# Mutating a nanobody against E. coli YjbJ

An aspartate on a helix of the target stood out in the starting model, where it made hydrogen bonds with three consecutive residues of the nanobody's CDR2. The target was UPF0337 protein YjbJ from Escherichia coli O157:H7. All structures and effects on binding described here came from computation, not from experiment.

Target sequence: MNKDEAGGNWKQFKGKVKEQWGKLTDDDMTIIEGKRDQLVGKIQERYGYQKDQAEKEVVDWETRNEYRW

Starting nanobody: QVQLVESGGGLVQPGGSLRLSCAASGFTSKSSSPQYMGWFRQAPGQGLEAVAAINYLGSITYYADSVKGRFTISRDNSKNTLYLQMNSLRAEDTAVYYCAAARKVAILEADDYDYWGQGTLVTVSS

Residues are numbered sequentially along each chain, not by an antibody scheme. The aspartate was target D60, held by binder N55, Y56 and L57. CDR1 also reached target R64 and E57, while CDR3 lay against target Q20 and W21. Each step mutated the working design, meaning the best nanobody so far, and was compared with it.

## Step 1: N55Y

N55Y came out behind in the prediction and was dropped. The CDR2 asparagine had rested against target D60 and hydrogen-bonded to it. With tyrosine, the nanobody could not be placed reliably, perhaps because the ring was too large for a space that suited a short amide.

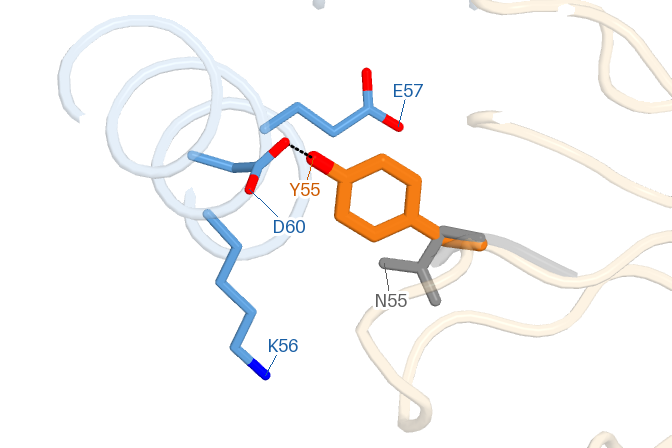
N55Y near target K56, E57 and D60, with the old binder laid onto the new pose (old side chain gray, new one orange, target residues blue). These views use one predicted model apiece and draw its polar contacts as dashes; the description keeps to bonds found in a majority of the models.

## Step 2: Q35A + D111E

With Q35A + D111E, the modelled interface improved greatly, and both mutations entered the working design. In CDR1, Q35 had hydrogen-bonded to target D60 and pressed against Q20 and R64, whereas alanine only grazed them. Position 111 in CDR3 made no lasting target contact before or after. Elsewhere, binder R103 gained a salt bridge to target E19.

Removing the glutamine may have relieved crowding, although neither mutation was tested alone.

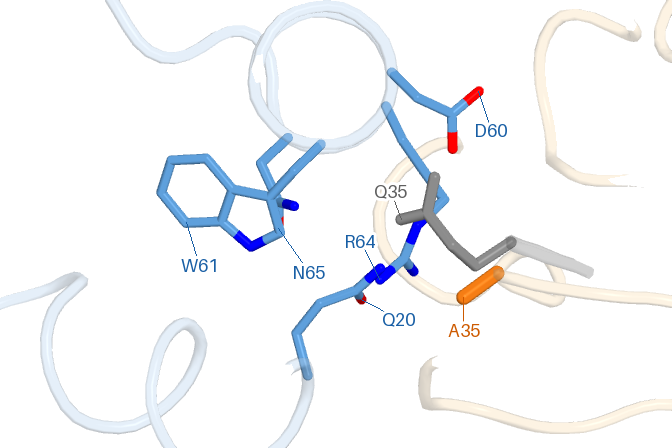
Q35A beside target Q20, D60 and R64.

## Step 3: N55Y + L57N

Predicted affinity decreased sharply with N55Y + L57N, and the pair was discarded. Both original CDR2 residues had hydrogen-bonded to target D60, L57 through its backbone, and the leucine had also covered target V59 and T63. The mutant gave no trustworthy pose, and the loss could not be divided between the two mutations.

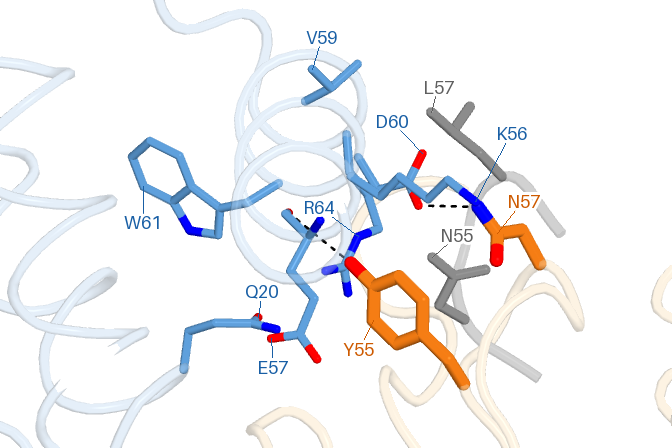
N55Y + L57N with target E57, V59, D60 and R64.

## Step 4: I107W

I107W left predicted binding about the same and was not kept. The CDR3 isoleucine had only brushed target Y49, while tryptophan hydrogen-bonded to it. Other contacts shifted: binder Y36 gained a hydrogen bond to target Q20, but binder Y62 lost one to target Q53, and binder R103 lost its salt bridge. The gains and losses may have cancelled.

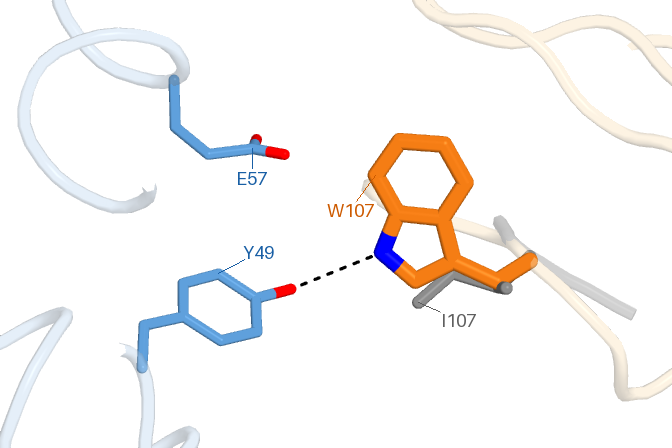
I107W next to target Y49 and E57.

## Step 5: I60Y

I60Y was predicted to weaken binding, so isoleucine stayed. This CDR2 residue had lain against target K56 and E57. Tyrosine instead contacted target Q53 and K56 and made hydrogen bonds to D52 and the Q53 backbone. Such bonds compete with water, and they may not have repaid the loss of the isoleucine's packing.

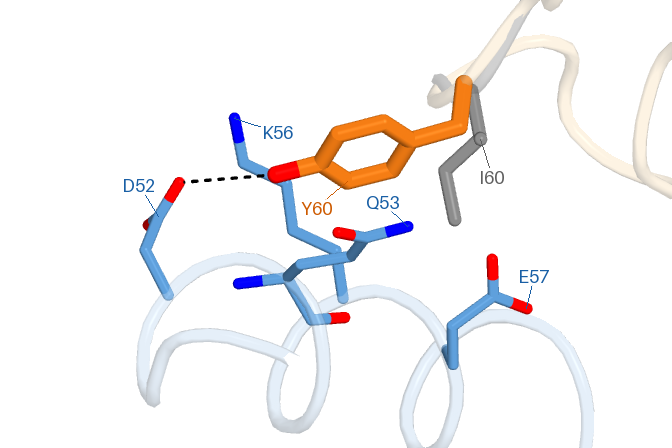
I60Y among target D52, Q53, K56 and E57.

## Step 6: A35D

The A35D variant was expected to be a much weaker binder and was set aside. Alanine had sat just within reach of target Q20, D60 and R64, but aspartate yielded no dependable model of the complex. Added bulk and repulsion from target D60 were both plausible causes.

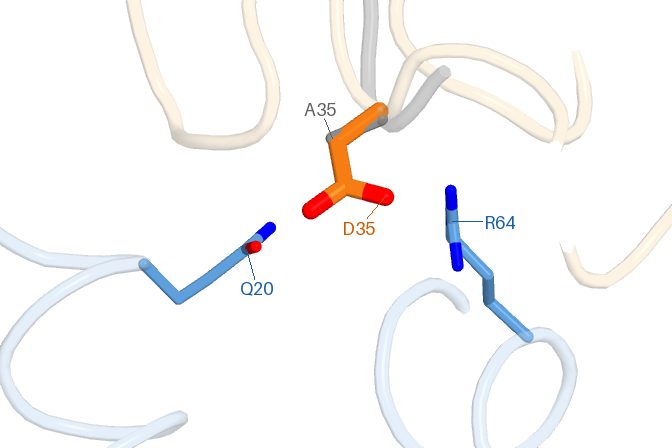
A35D with target Q20 and R64.

## Step 7: N55Y

N55Y, now made alone on the design carrying Q35A + D111E, fell far behind in the prediction and was rejected. Asparagine's hydrogen bond and packing with target D60 again gave way to an uncertain pose. Tyrosine had thus fared poorly in two backgrounds, and it could have accounted for step 3 without any help from L57N.

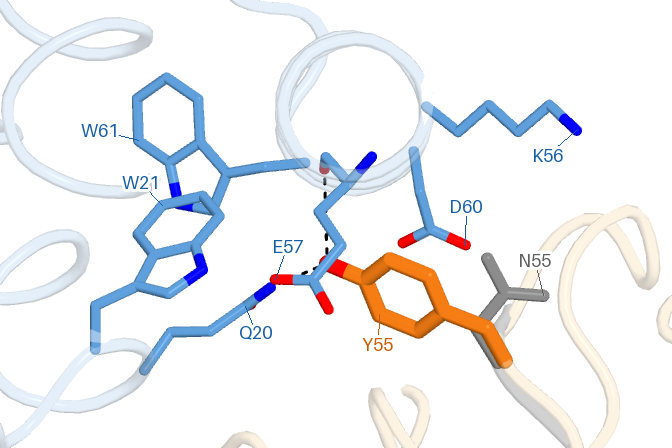
N55Y in the vicinity of target K56, E57, D60 and W61.

## Step 8: L57H

The modelled interface deteriorated severely with L57H, and leucine was retained. Histidine kept the backbone hydrogen bond to target D60 and added one from its side chain, but it traded contact with target V59 for R64. Binder N55 lost its own bond to D60, and CDR3 lost contacts with target E19 and Q20. The polar ring seemed to displace an established partner of D60 while giving up hydrophobic packing.

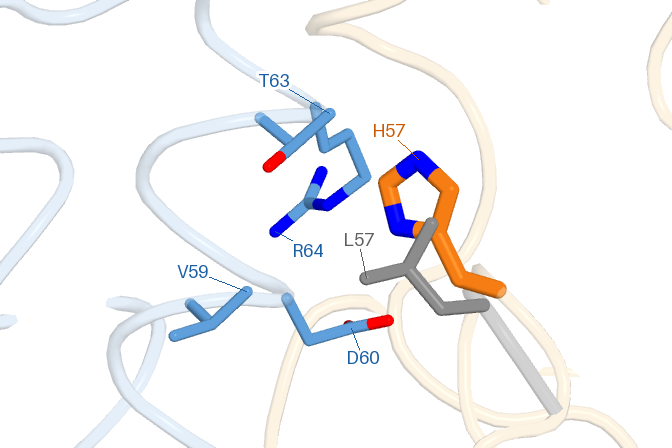
L57H against target V59, D60, T63 and R64.

## Step 9: K104R

K104R increased predicted affinity and joined the working design. Both lysine and arginine at this CDR3 position leaned on target Q20, so the contacts did not explain the gain. Arginine's flat guanidinium group might simply have fitted the glutamine better.

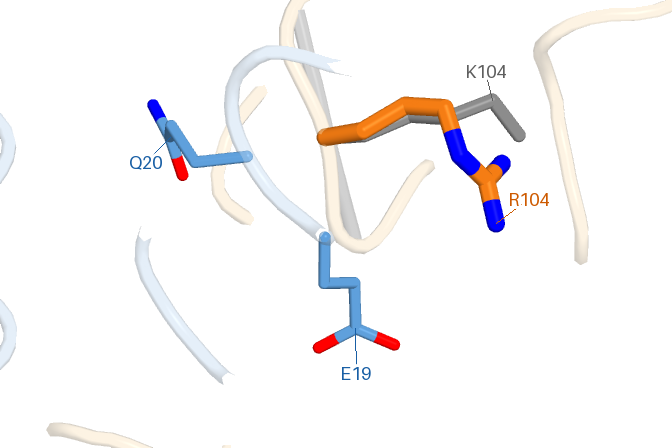
K104R beside target E19 and Q20.

## Step 10: R104Q

R104Q was expected to give a weaker binder, and arginine remained. Glutamine still touched target Q20, but packing was lost between binder S31 and target N65 and between binder R103 and target E19. Since arginine had outperformed both a charged and a neutral alternative, its size and shape probably mattered beyond charge alone.

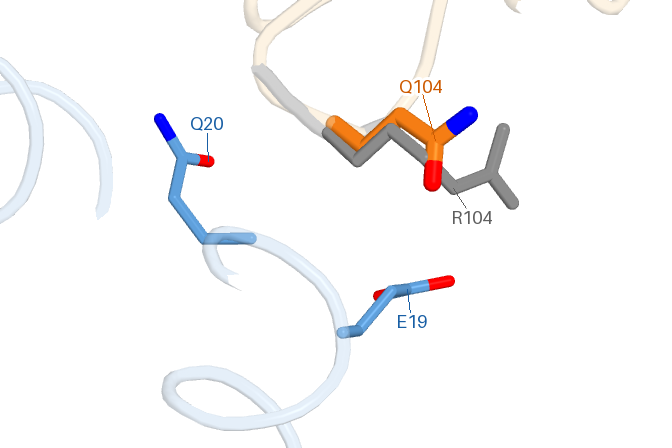
R104Q with target E19 and Q20.

## Step 11: S33Y + Y36R

S33Y + Y36R made no clear difference to predicted affinity, and neither CDR1 mutation was carried forward. Y33 preserved serine's backbone hydrogen bond to target R64 and added packing there. R36 replaced tyrosine's hydrogen bond and packing with a salt bridge to the same target residue, E57. Meanwhile, binder R104 moved from target Q20 to E19, and binder S31 and Y62 lost hydrogen bonds, possibly offsetting the additions.

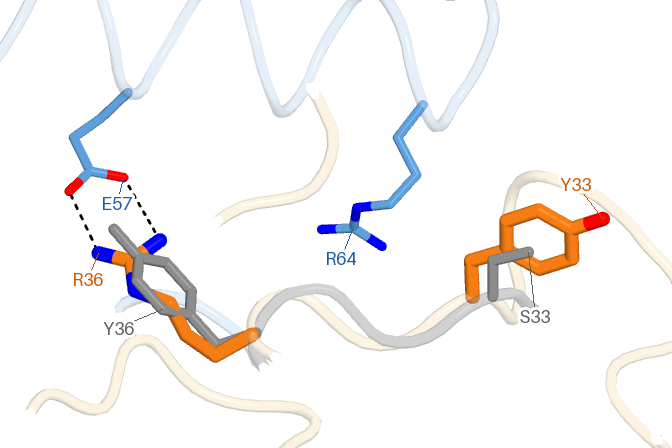
S33Y + Y36R near target E57 and R64.

## Step 12: I107Y

I107Y was predicted to strengthen binding and was adopted. Where isoleucine had scarcely reached target Y49, tyrosine settled against it and hydrogen-bonded to both Y49 and E57. Tryptophan had bonded only to Y49. The advantage therefore appeared specific to tyrosine, whose hydroxyl can donate and accept hydrogen bonds at once.

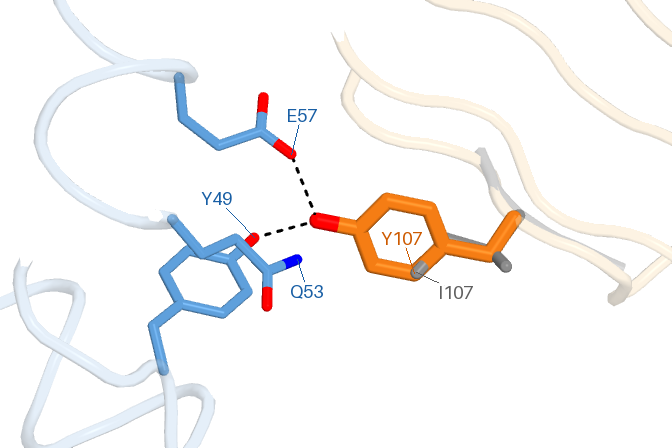
I107Y with target Y49, Q53 and E57.

## Step 13: A35N

A35N caused a large decrease in predicted affinity, so alanine was kept. Asparagine turned alanine's faint contacts with target Q20 and R64 into packing and hydrogen bonds, while binder K30 and R103 lost packing with target E66 and E19, respectively. Because even a neutral residue fared badly here, size or the cost of burying a polar group seemed a better explanation than charge alone.

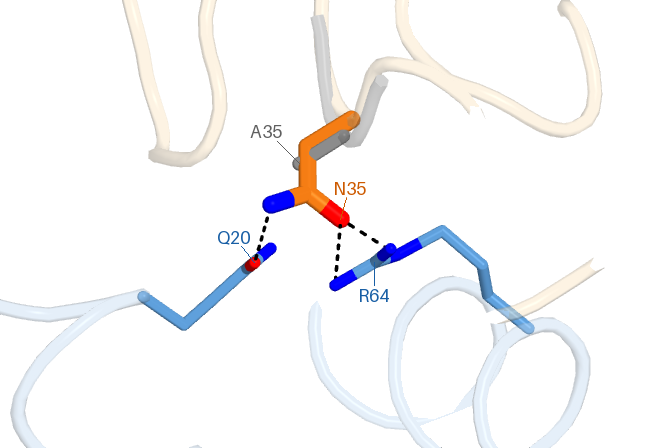
A35N next to target Q20 and R64.

## Step 14: Y56D

Y56D came out far behind in the prediction and went no further. The CDR2 tyrosine had lain against target R64, with its backbone hydrogen-bonded to target D60. No reliable binding geometry emerged for aspartate. It removed an aromatic surface and probably put a negative charge too close to D60.

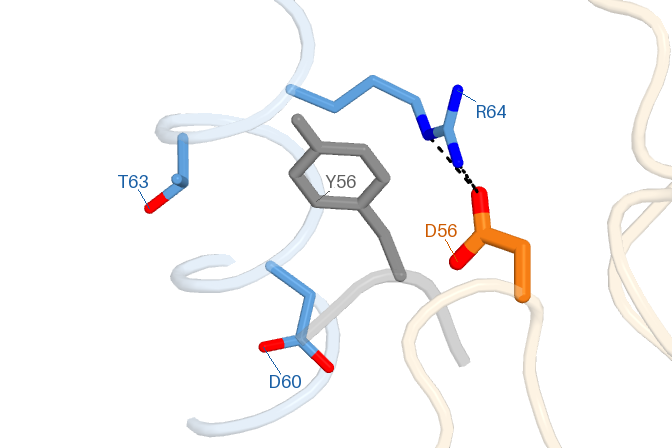
Y56D near target D60, T63 and R64.

## Step 15: A35K + Y107G

With A35K + Y107G, the modelled interface deteriorated greatly, and the working design stood. Unlike alanine, lysine formed salt bridges to target E57 and D60 and pressed against Q20 and R64. Glycine gave up all of tyrosine's contacts with target Y49 and E57. Crowding at position 35, the missing tyrosine or both could have outweighed the new salt bridges.

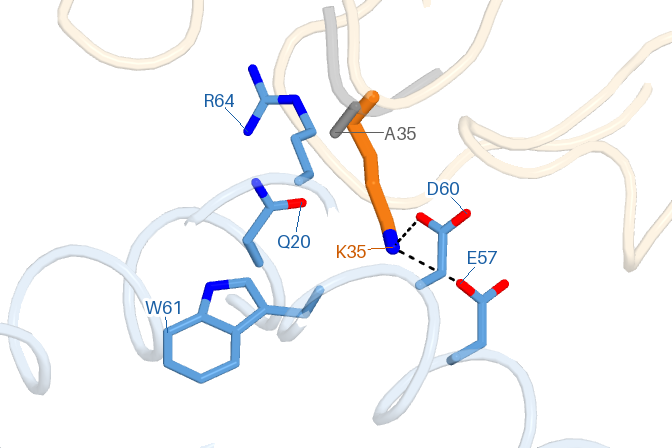
A35K among target Q20, E57, D60 and R64.

## Step 16: R103N

R103N edged ahead in the prediction and became part of the working design. Asparagine stayed against target E19 but exchanged arginine's salt bridge there for a hydrogen bond to target R64. Binder A35 also closed onto R64, although binder S31 lost its backbone bond to that residue and binder K30 parted from target E66. A neutral amide may have been a slightly better neighbour for the positively charged R64.

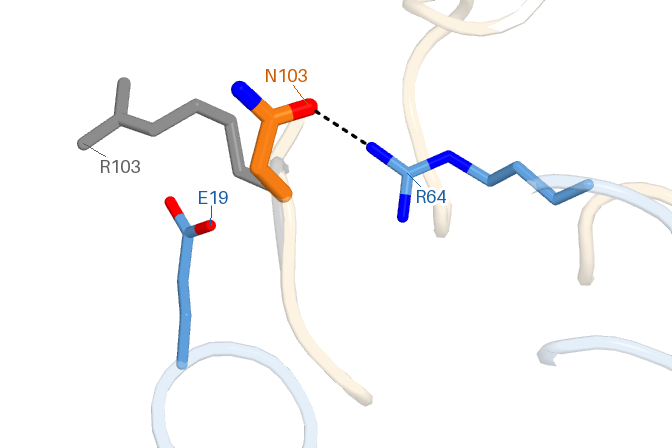
R103N with target E19 and R64.

## Step 17: L57M

Predicted affinity was essentially unchanged by L57M, so leucine stayed. Methionine reproduced the packing against target V59, D60 and T63 and the backbone hydrogen bond to D60. Elsewhere, binder K30 gained packing with target K16, while binder Y107 lost it with target Y49. Set beside histidine, this suggested that the position suited a flexible hydrophobic side chain.

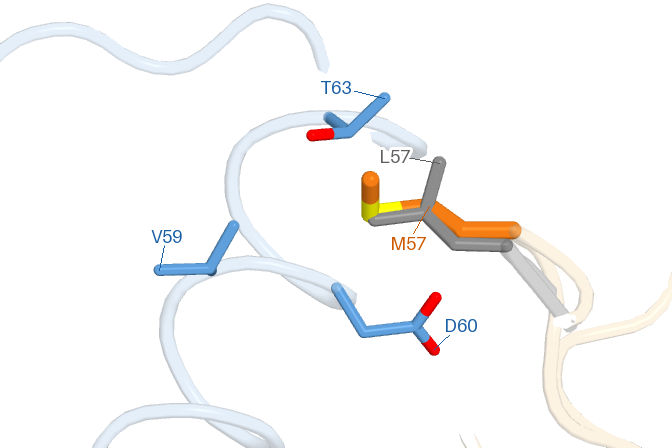
L57M against target V59, D60 and T63.

## Step 18: N103K

N103K was predicted to weaken binding slightly and was not adopted. Lysine kept the contact with target E19 but lacked asparagine's hydrogen bond to target R64. Binder K30 regained its salt bridge to target E66, while binder Y56 and Y107 lost some packing. Both long, positive residues had now trailed asparagine narrowly, consistent with a modest benefit from its bond to R64.

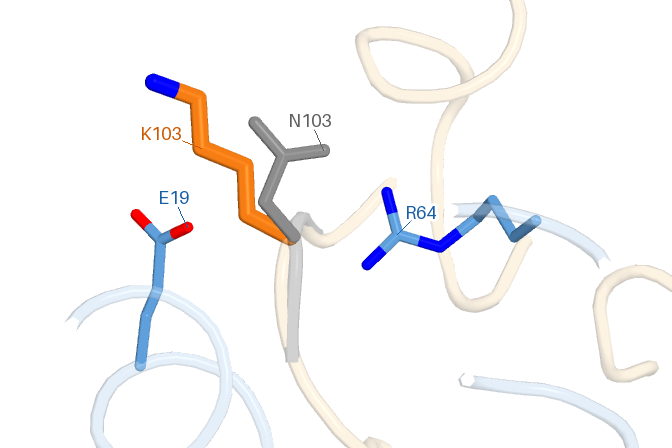
N103K beside target E19 and R64.

## The final design

The best design overall was the one from step 16, carrying Q35A + R103N + K104R + I107Y + D111E. It came out far ahead of the starting nanobody in the prediction, and its interface was modelled with confidence.

Final sequence: QVQLVESGGGLVQPGGSLRLSCAASGFTSKSSSPAYMGWFRQAPGQGLEAVAAINYLGSITYYADSVKGRFTISRDNSKNTLYLQMNSLRAEDTAVYYCAAANRVAYLEAEDYDYWGQGTLVTVSS

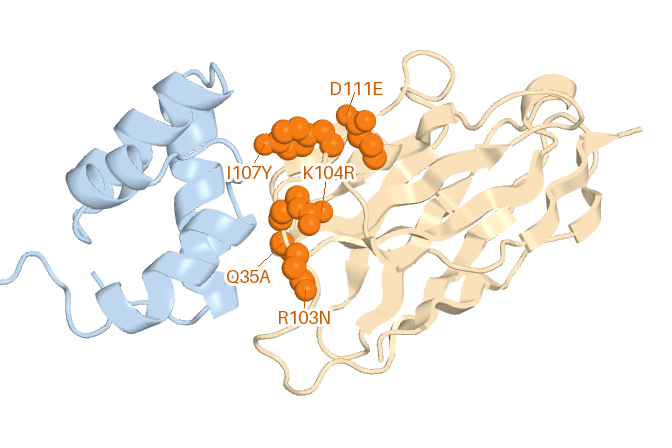
The whole final complex, with the target pale blue, the binder pale orange and the side chains that differ from the start as orange spheres.

## What YjbJ wanted from a binder

The predictions favored an intact CDR2 grip on target D60. That meant a short amide at binder position 55, tyrosine at 56 against target T63 and R64, and leucine or methionine at 57 over target V59. Isoleucine was preferred to tyrosine at binder position 60. In CDR1, the small alanine did best at position 35, although its gain over glutamine was never separated from D111E.

In CDR3, the models favored arginine at 104 against target Q20, tyrosine at 107 linking target Y49 and E57 and, by a small margin, asparagine at 103 reaching target R64. Binder V105, which was never mutated, added contacts with target Q20, W21 and Y47.

The predictions argued against tyrosine at binder position 55, aspartate at 56, histidine at 57 and larger polar residues at 35. Extra hydrogen bonds and salt bridges were unreliable guides by themselves, and the favored designs preserved the close fit around target D60 and R64.